Target: alcohol dehydrogenase, or possibly one domain of it: MRDRLCSKVGCAREAMSTLTYDYGDQMAALGPLGRVDDPHAHDLCAIHADRLSVPRGWVVVRHETLRA

Starting minibinder, 77 residues: SDYDITILSGHRDPKSKDVSVLALIRDKKDPSKVVRAIFEHDPDGGYLPMKDENGNPVPESVALELSRRIIREYYNQ

Here is the predicted structure of the unmutated complex.
Amino acid sequence: MRDRLCSKVGCAREAMSTLTYDYGDQMAALGPLGRVDDPHAHDLCAIHADRLSVPRGWVVVRHETLRA
Amino acid sequence: SDYDITILSGHRDPKSKDVSVLALIRDKKDPSKVVRAIFEHDPDGGYLPMKDENGNPVPESVALELSRRIIREYYNQ
Repeated sequence: MRDRLCSKVGCAREAMSTLTYDYGDQMAALGPLGRVDDPHAHDLCAIHADRLSVPRGWVVVRHETLRA
Repeated sequence: SDYDITILSGHRDPKSKDVSVLALIRDKKDPSKVVRAIFEHDPDGGYLPMKDENGNPVPESVALELSRRIIREYYNQ
């Protein structure tokens, strides 16, 4: 049973990535879908993961570990 | 509002026009309770409902106020 949707308000697409912020290092990390019980994580569909933007001075680290 | 909200940093992506802000959220009834949260807003009104730096949901009233400020400050051009 699949019930993981994109966290963006107004989006009904299936989540494909998990976003985690690291406030100490000023980083946003995007990777494969993570654990559902991670309170610091947000799920994003492919579209919103691709266009993700971050505050000034922050960086995005993309983990390209694709299922093959 | 029961919260004082300060935008510490903001960036509007020139291609997507999405705005990402780092906000400081202070509880007016408990000034020692201060957290940071990232809020992302797109030009069509969608936003990412972010959790604060401790993993707690950002209150809806705070998210709505941030949305109104972003529209006024970054999209009011």

Every structure and every effect on binding described here was computed, not measured in an experiment.

## Trial 1: E40W

Benchmarked against the starting design, the E40W variant ranked higher for predicted binding. On binder strand 3, E40 had formed a salt bridge with target K8 and a hydrogen bond to the S53 backbone. Tryptophan instead packed against target K8, L44, H48, R51, L52 and S53, and burying its broad ring probably outweighed the lost polar bonds. This variant became the running best.

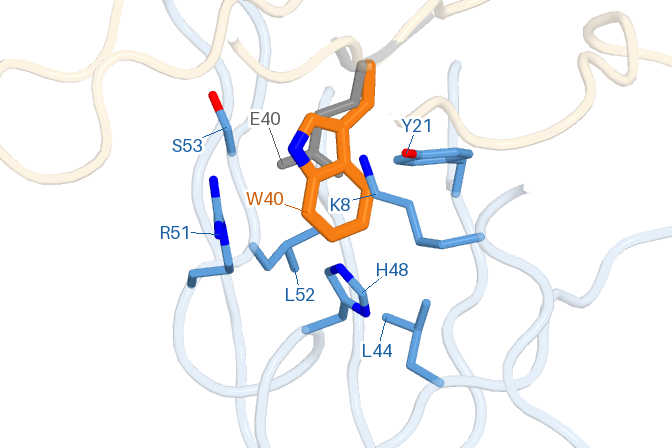
E40W near target K8, L44, H48, R51, L52 and S53, with the old side chain gray, the new one orange and target residues blue. In every panel, a dashed line is a polar contact in that particular model; some don't hold up in repeat predictions, and the text doesn't count them.

## Trial 2: D18E, I38V

For D18E with I38V, predicted affinity was compromised, and both were dropped. On strand 2, E18 exchanged the salt bridge to target R51 for a backbone hydrogen bond to S53. On strand 3, V38 still touched target Y21, Y23, P55 and W58, though the smaller side chain may have filled that hydrophobic patch less well. Either mutation could have been responsible.

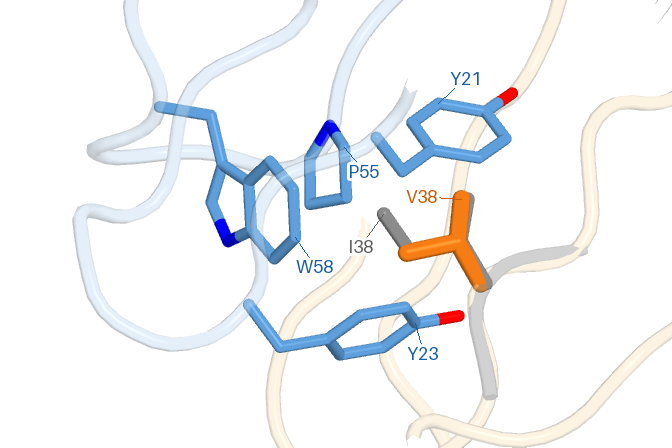
I38V with target Y21, Y23, P55 and W58.

## Trial 3: K51E, E53D

Against the target, K51E plus E53D made for a worse binder in the prediction and was discarded. Binder loop residue K51 had hydrogen-bonded to the backbone of target P39 and A41 and packed against P39 and H42. Glutamate, which cannot donate such bonds, retained the P39 contact and gained a backbone bond to target Y23. D53 touched Y23 as E53 had, leaving position 51 the likelier cause.

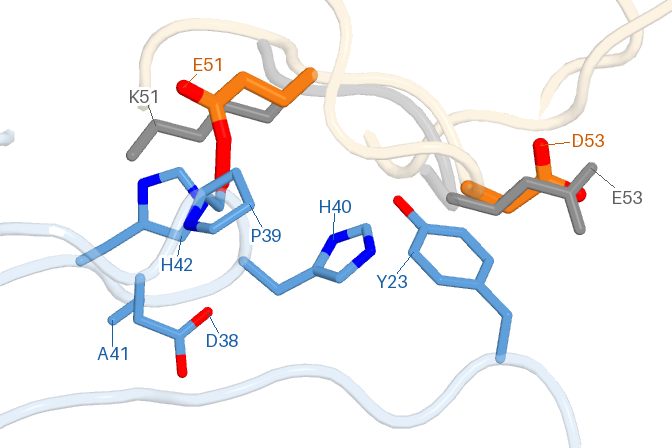
K51E and E53D with target Y23, P39, A41 and H42.

## Trial 4: S20L, R36D

As far as modelled binding went, S20L with R36D was strongly detrimental, and neither was kept. On strand 2, S20 had nestled against target S53, V54 and P55, hydrogen-bonding to S53. Leucine touched only P55, perhaps being too bulky to sit as close. On strand 3, R36D exchanged packing against target Y23 for a backbone bond to Y21, which may also have contributed.

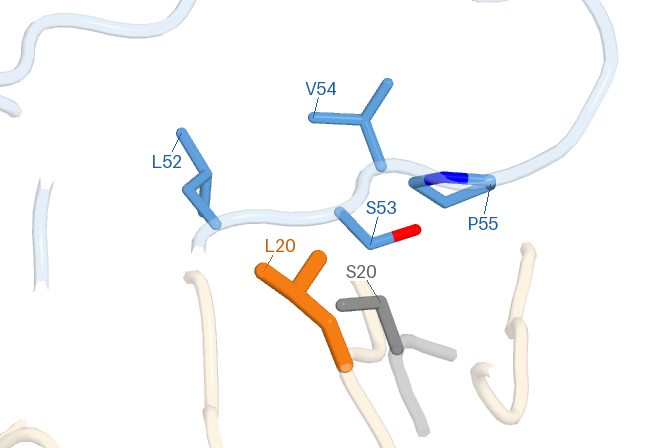
S20L with target L52, S53, V54 and P55.

## Trial 5: L22A, D52H

The L22A, D52H variant's affinity was estimated to be lower than that of the running best, which stayed in place. On strand 2, L22 had spanned target Y23 and P55, whereas alanine reached only P55. Binder loop position 52 had little contact with the target in either form, so reduced hydrophobic coverage at 22 seemed the better explanation.

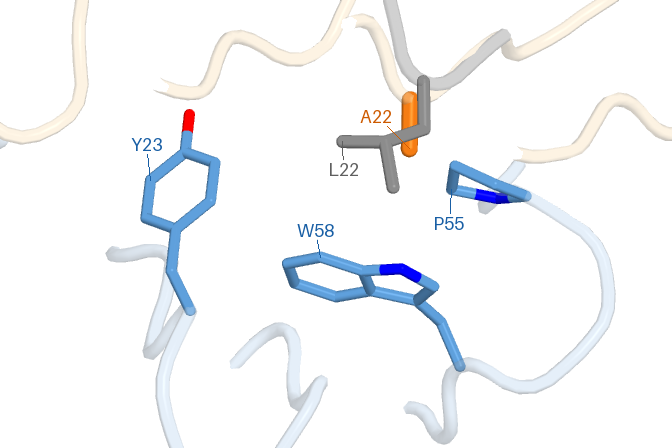
L22A with target Y23, P55 and W58.

## Trial 6: W40H, K51N

W40H and K51N, when placed in the running best, shifted predicted binding unfavorably and were dropped. Histidine hydrogen-bonded to target Y21 and packed against Y21 and L52, but covered much less than tryptophan. N51 preserved only the bond to the target P39 backbone. New polar contacts elsewhere apparently did not compensate for the smaller side chains.

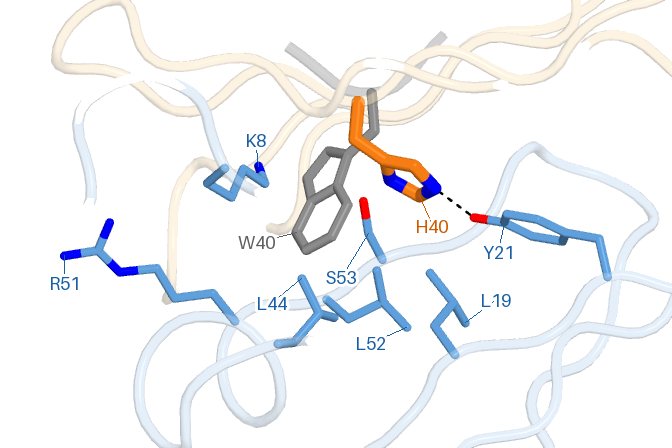
W40H with target K8, Y21, L44, R51, L52 and S53.

## Trial 7: D13V, L22F

Benchmarked against the running best, the D13V, L22F variant ranked lower for predicted binding and was set aside. Position 13, on strand 1, only grazed target S53 before and after. F22 touched the same target Y23 and P55 as leucine, while binder I38 lost target Y21 and binder P49 lost target V9. The rigid ring may have disturbed the surrounding fit, but the cause remained uncertain.

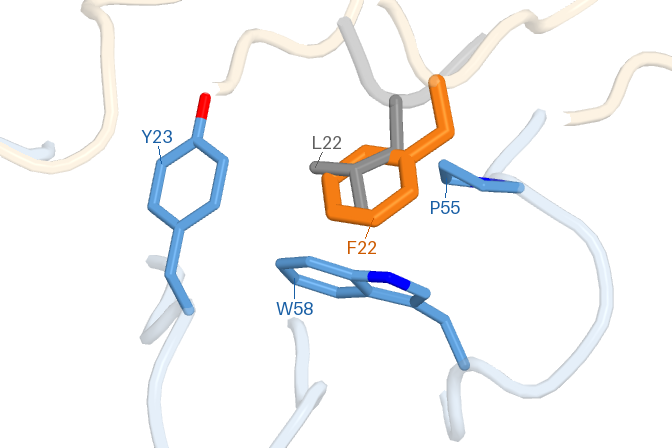
L22F with target Y23, P55 and W58.

## Trial 8: R12K

For R12K, predicted affinity was essentially unaltered, and the mutation was not adopted. Neither side chain at this strand 1 position made lasting contact with the target, and the swap preserved the positive charge.

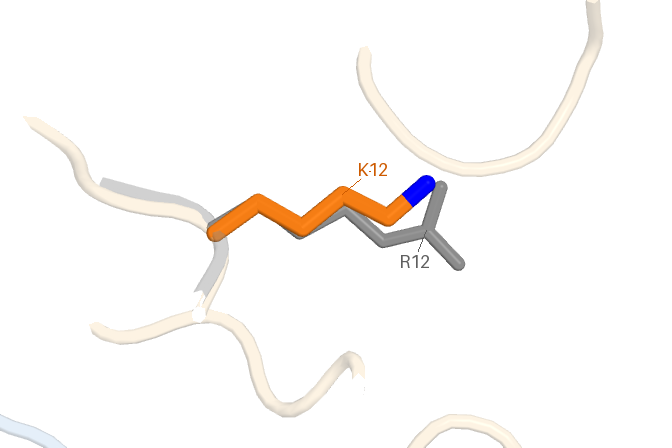
R12K, with no target residue close enough to be drawn.

## Trial 9: L8I, L24I, V34E, V58I

Together, L8I, L24I, V34E and V58I made for a worse predicted binder and were discarded. These positions, on strands 1, 2 and 3 and in a loop, had no persistent target contact before or after. The interface contacts did not explain the result; an effect on the binder's own fold was one possibility.

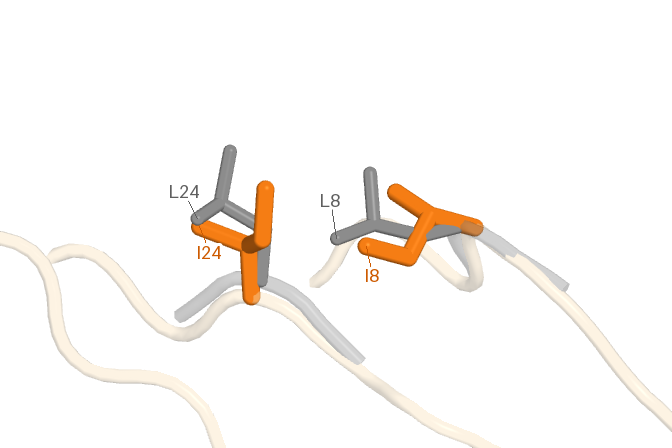
L8I and L24I, with no target residue near enough to show.

## Trial 10: S20Y, L22W, W40S, P43D

For modelled binding, the combination of S20Y, L22W, W40S and P43D was detrimental, and none was retained. Y20 packed along target L52 to P55 without serine's hydrogen bonds, and W22 extended its reach to target Q26 and W58. S40, however, merely brushed target K8, and loop residue D43 lost proline's faint contact with target R51. Extra bulk on strand 2 seemingly could not replace W40, although no mutation was isolated.

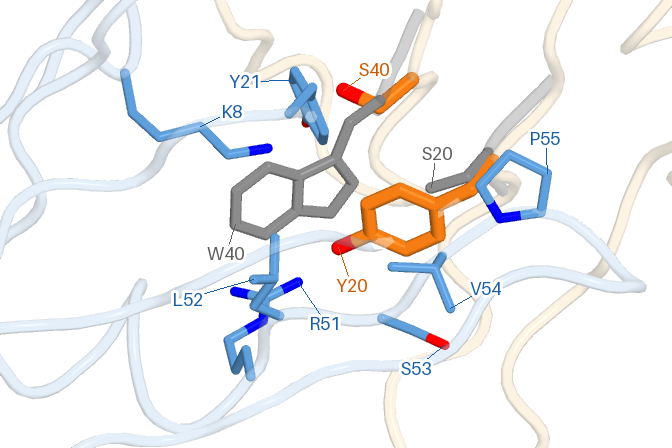
S20Y and W40S with target K8, R51, L52, S53, V54 and P55.

## Trial 11: S20A

The S20A variant's affinity was estimated to be close to that of the running best, which was retained. Alanine gave up the hydrogen bonds to target S53 but still packed against S53, V54 and P55. Meanwhile, binder H11 gained a backbone bond to S53, and W40 lost some packing. Small size seemed to matter more here than the hydroxyl.

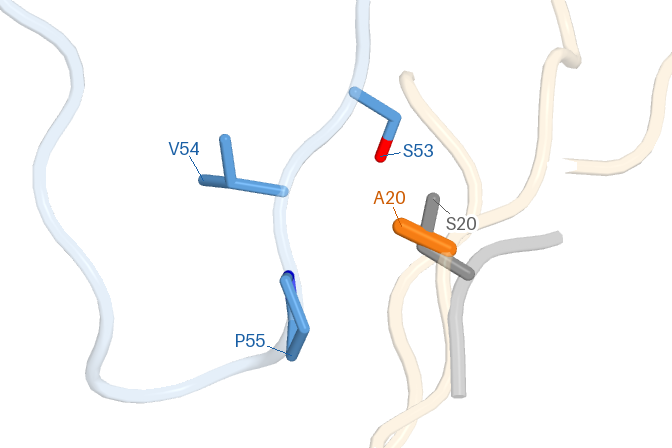
S20A with target S53, V54 and P55.

## Trial 12: S16G, D18Q

S16G and D18Q, when placed in the running best, left predicted binding about where it was and were not adopted. Glycine removed a marginal loop contact with target R51. Q18 gave up the R51 salt bridge, instead packing against target L52 and bonding to the S53 backbone, while binder W40 gained target L19 and Y21. The salt bridge thus appeared replaceable.

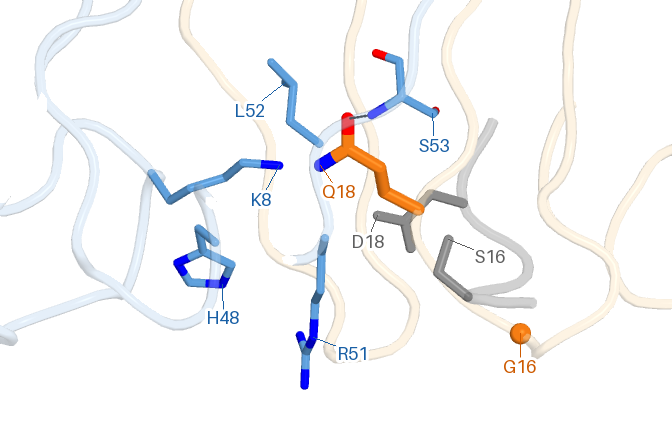
D18Q and S16G with target K8, H48, R51, L52 and S53.

## Trial 13: K51D

Benchmarked against the running best, the K51D variant ranked lower for predicted binding and was dropped. Aspartate lost lysine's bonds and packing along the target's P39 to H42 stretch, making only a backbone bond to Y23. As with glutamate earlier, a negative charge probably sat poorly beside those backbone carbonyls.

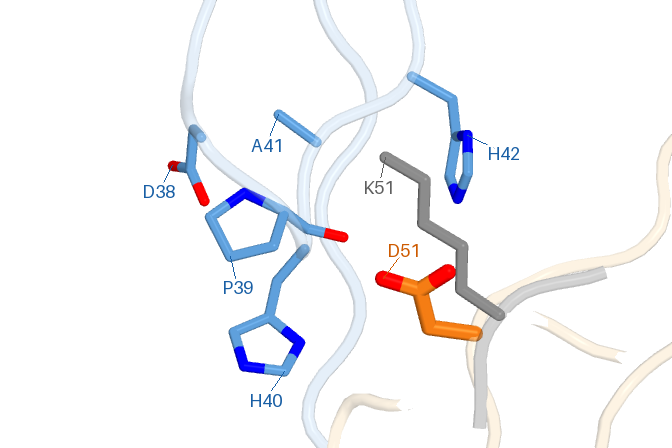
K51D with target D38, P39, H40, A41 and H42.

## Trial 14: D18L, S20W, D42R, G46D

For D18L, S20W, D42R and G46D together, predicted affinity was severely compromised, and all were discarded. The complex could not be modelled reliably, so the new contacts were unknown. Binder D18 and D42 had formed salt bridges with target R51 and K8, respectively, and G46 had lain lightly against target K8 and V9. Lost charge pairing, repulsion between R42 and K8, and crowding at position 20 were all plausible causes.

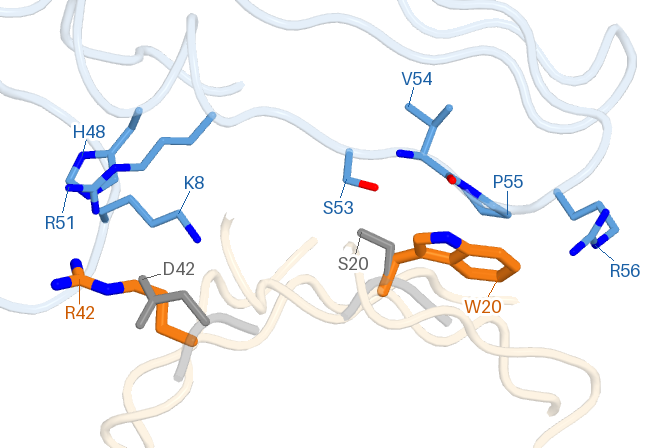
S20W and D42R with target K8, H48, R51, S53, V54 and P55.

## Trial 15: I38L, K51Q

Against the target, I38L with K51Q made for a worse binder in the model and was not kept. L38 retained all of isoleucine's partners, though with different branching. Q51 still touched target P39 and made backbone bonds to Y21 and Y23, but lost the bonds to P39 and A41 and the packing against H42. The contacts did not settle which mutation mattered.

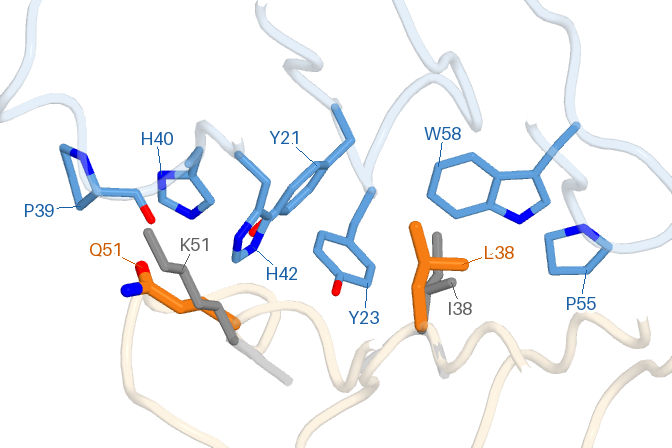
I38L and K51Q with target Y21, Y23, P39, H42, P55 and W58.

## Trial 16: S9N, S20A, H41F, K51T

As far as predicted binding went, S9N, S20A, H41F and K51T were jointly beneficial, giving a new running best. On strand 1, N9 packed against target R56, which serine had only grazed, and neighboring G10 gained a backbone bond to it. T51 traded lysine's contacts for packing against target P39 and H40 and a backbone bond to Y23. A20 touched target V54 and P55, while F41 made no sustained contact. S20A alone had been neutral, but no single mutation could be credited.

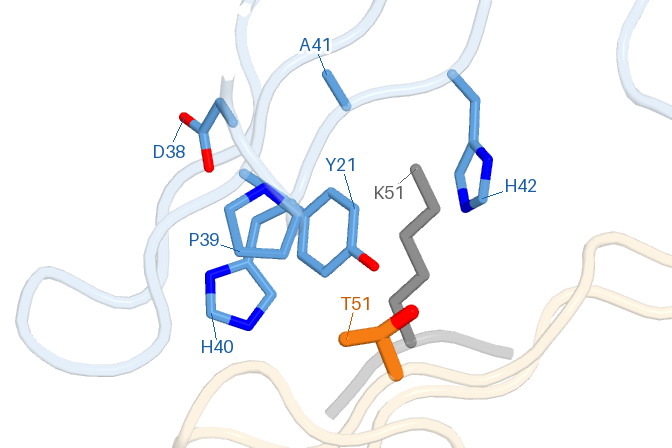
K51T with target Y21, P39, H40, A41 and H42.

## Trial 17: L22M

The L22M variant's affinity was estimated to be lower than that of the running best, so leucine stayed. Methionine kept target Y23 but exchanged P55 for W58, and binder R36 lost its contact with Y23. Leucine's compact, branched shape probably fitted between Y23 and P55 better than the flexible chain.

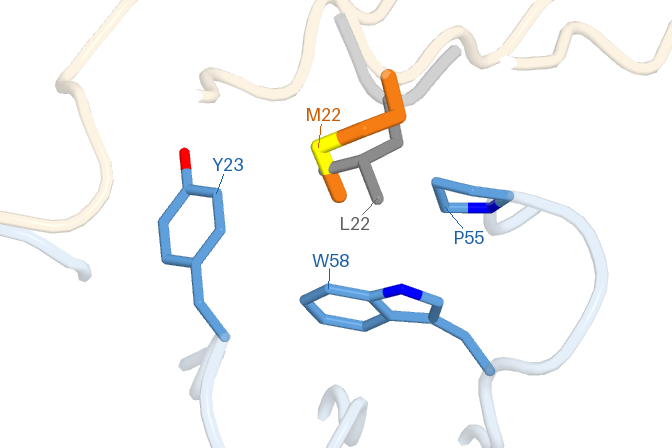
L22M with target Y23, P55 and W58.

## Trial 18: R12K, L22E

R12K and L22E, when placed in the running best, shifted modelled binding unfavorably and were dropped. K12 again stayed clear of the target. E22 touched target P55 and W58 and hydrogen-bonded to W58, but lost Y23. Since R12K had been neutral earlier, a charge on this hydrophobic patch was the likely problem.

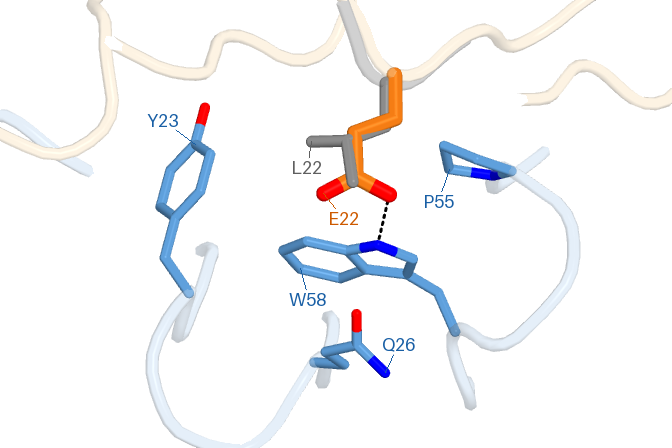
L22E with target Y23, Q26, P55 and W58.

## Trial 19: R12K, D13N

Benchmarked against the running best, the R12K, D13N variant ranked higher for predicted binding and was carried forward. D13 had only skimmed target S53, whereas N13 hydrogen-bonded to the backbone of target R51 and L52, as an amide can do with carbonyls. Binder H11 and S16 also gained bonds, to target S53 and R51 respectively. K12 had only glancing contact with S53, so D13N probably drove the gain, though it was never tested alone.

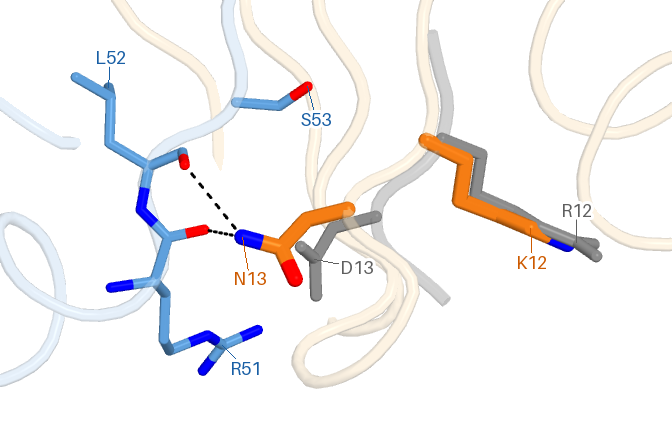
D13N and R12K with target R51, L52 and S53.

## The final design

The overall best carried S9N, R12K, D13N, S20A, E40W, H41F and K51T. Its predicted binding was far better than the starting design's, and its interface was modelled with confidence.

Final sequence: SDYDITILNGHKNPKSKDVAVLALIRDKKDPSKVVRAIFWFDPDGGYLPMTDENGNPVPESVALELSRRIIREYYNQ

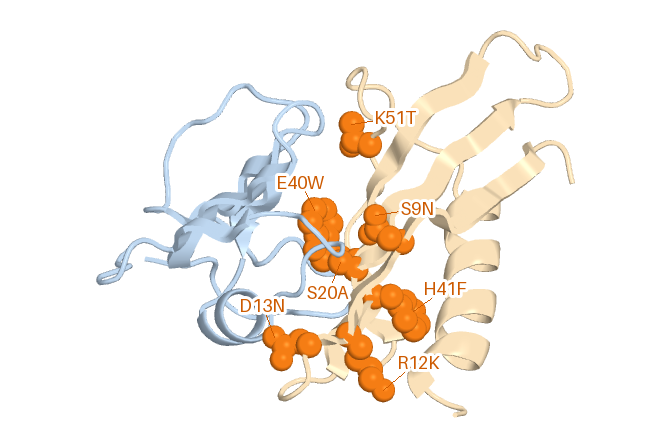
The final complex, with the target pale blue, the binder pale orange and side chains that differ from the start as orange spheres.

## What the predictions favored

The predictions favored a hydrophobic center: a large aromatic at binder position 40, where tryptophan finally rested against target L19, Y21 and L52; leucine at 22 across target Y23 and P55; and isoleucine at 38 against target Y21, Y23, P55 and W58. Position 20 suited a small residue, serine or alanine, beside target S53 to P55.

Around this center, the favored design had asparagines at 9 and 13 bonding to the target backbone at R56 and at R51 and L52. Binder D18, D42 and D44 complemented target K8 and R51, although the D18 salt bridge seemed replaceable. Binder Y47 paired with the backbone of target V9, and lysine or threonine at 51 lay against target P39.

The predictions argued against shrinking W40, replacing L22 or I38, and placing bulk at 20 or negative charge at 51. Much of this evidence came from combined mutations, with only L22M and K51D shown to be unfavorable alone.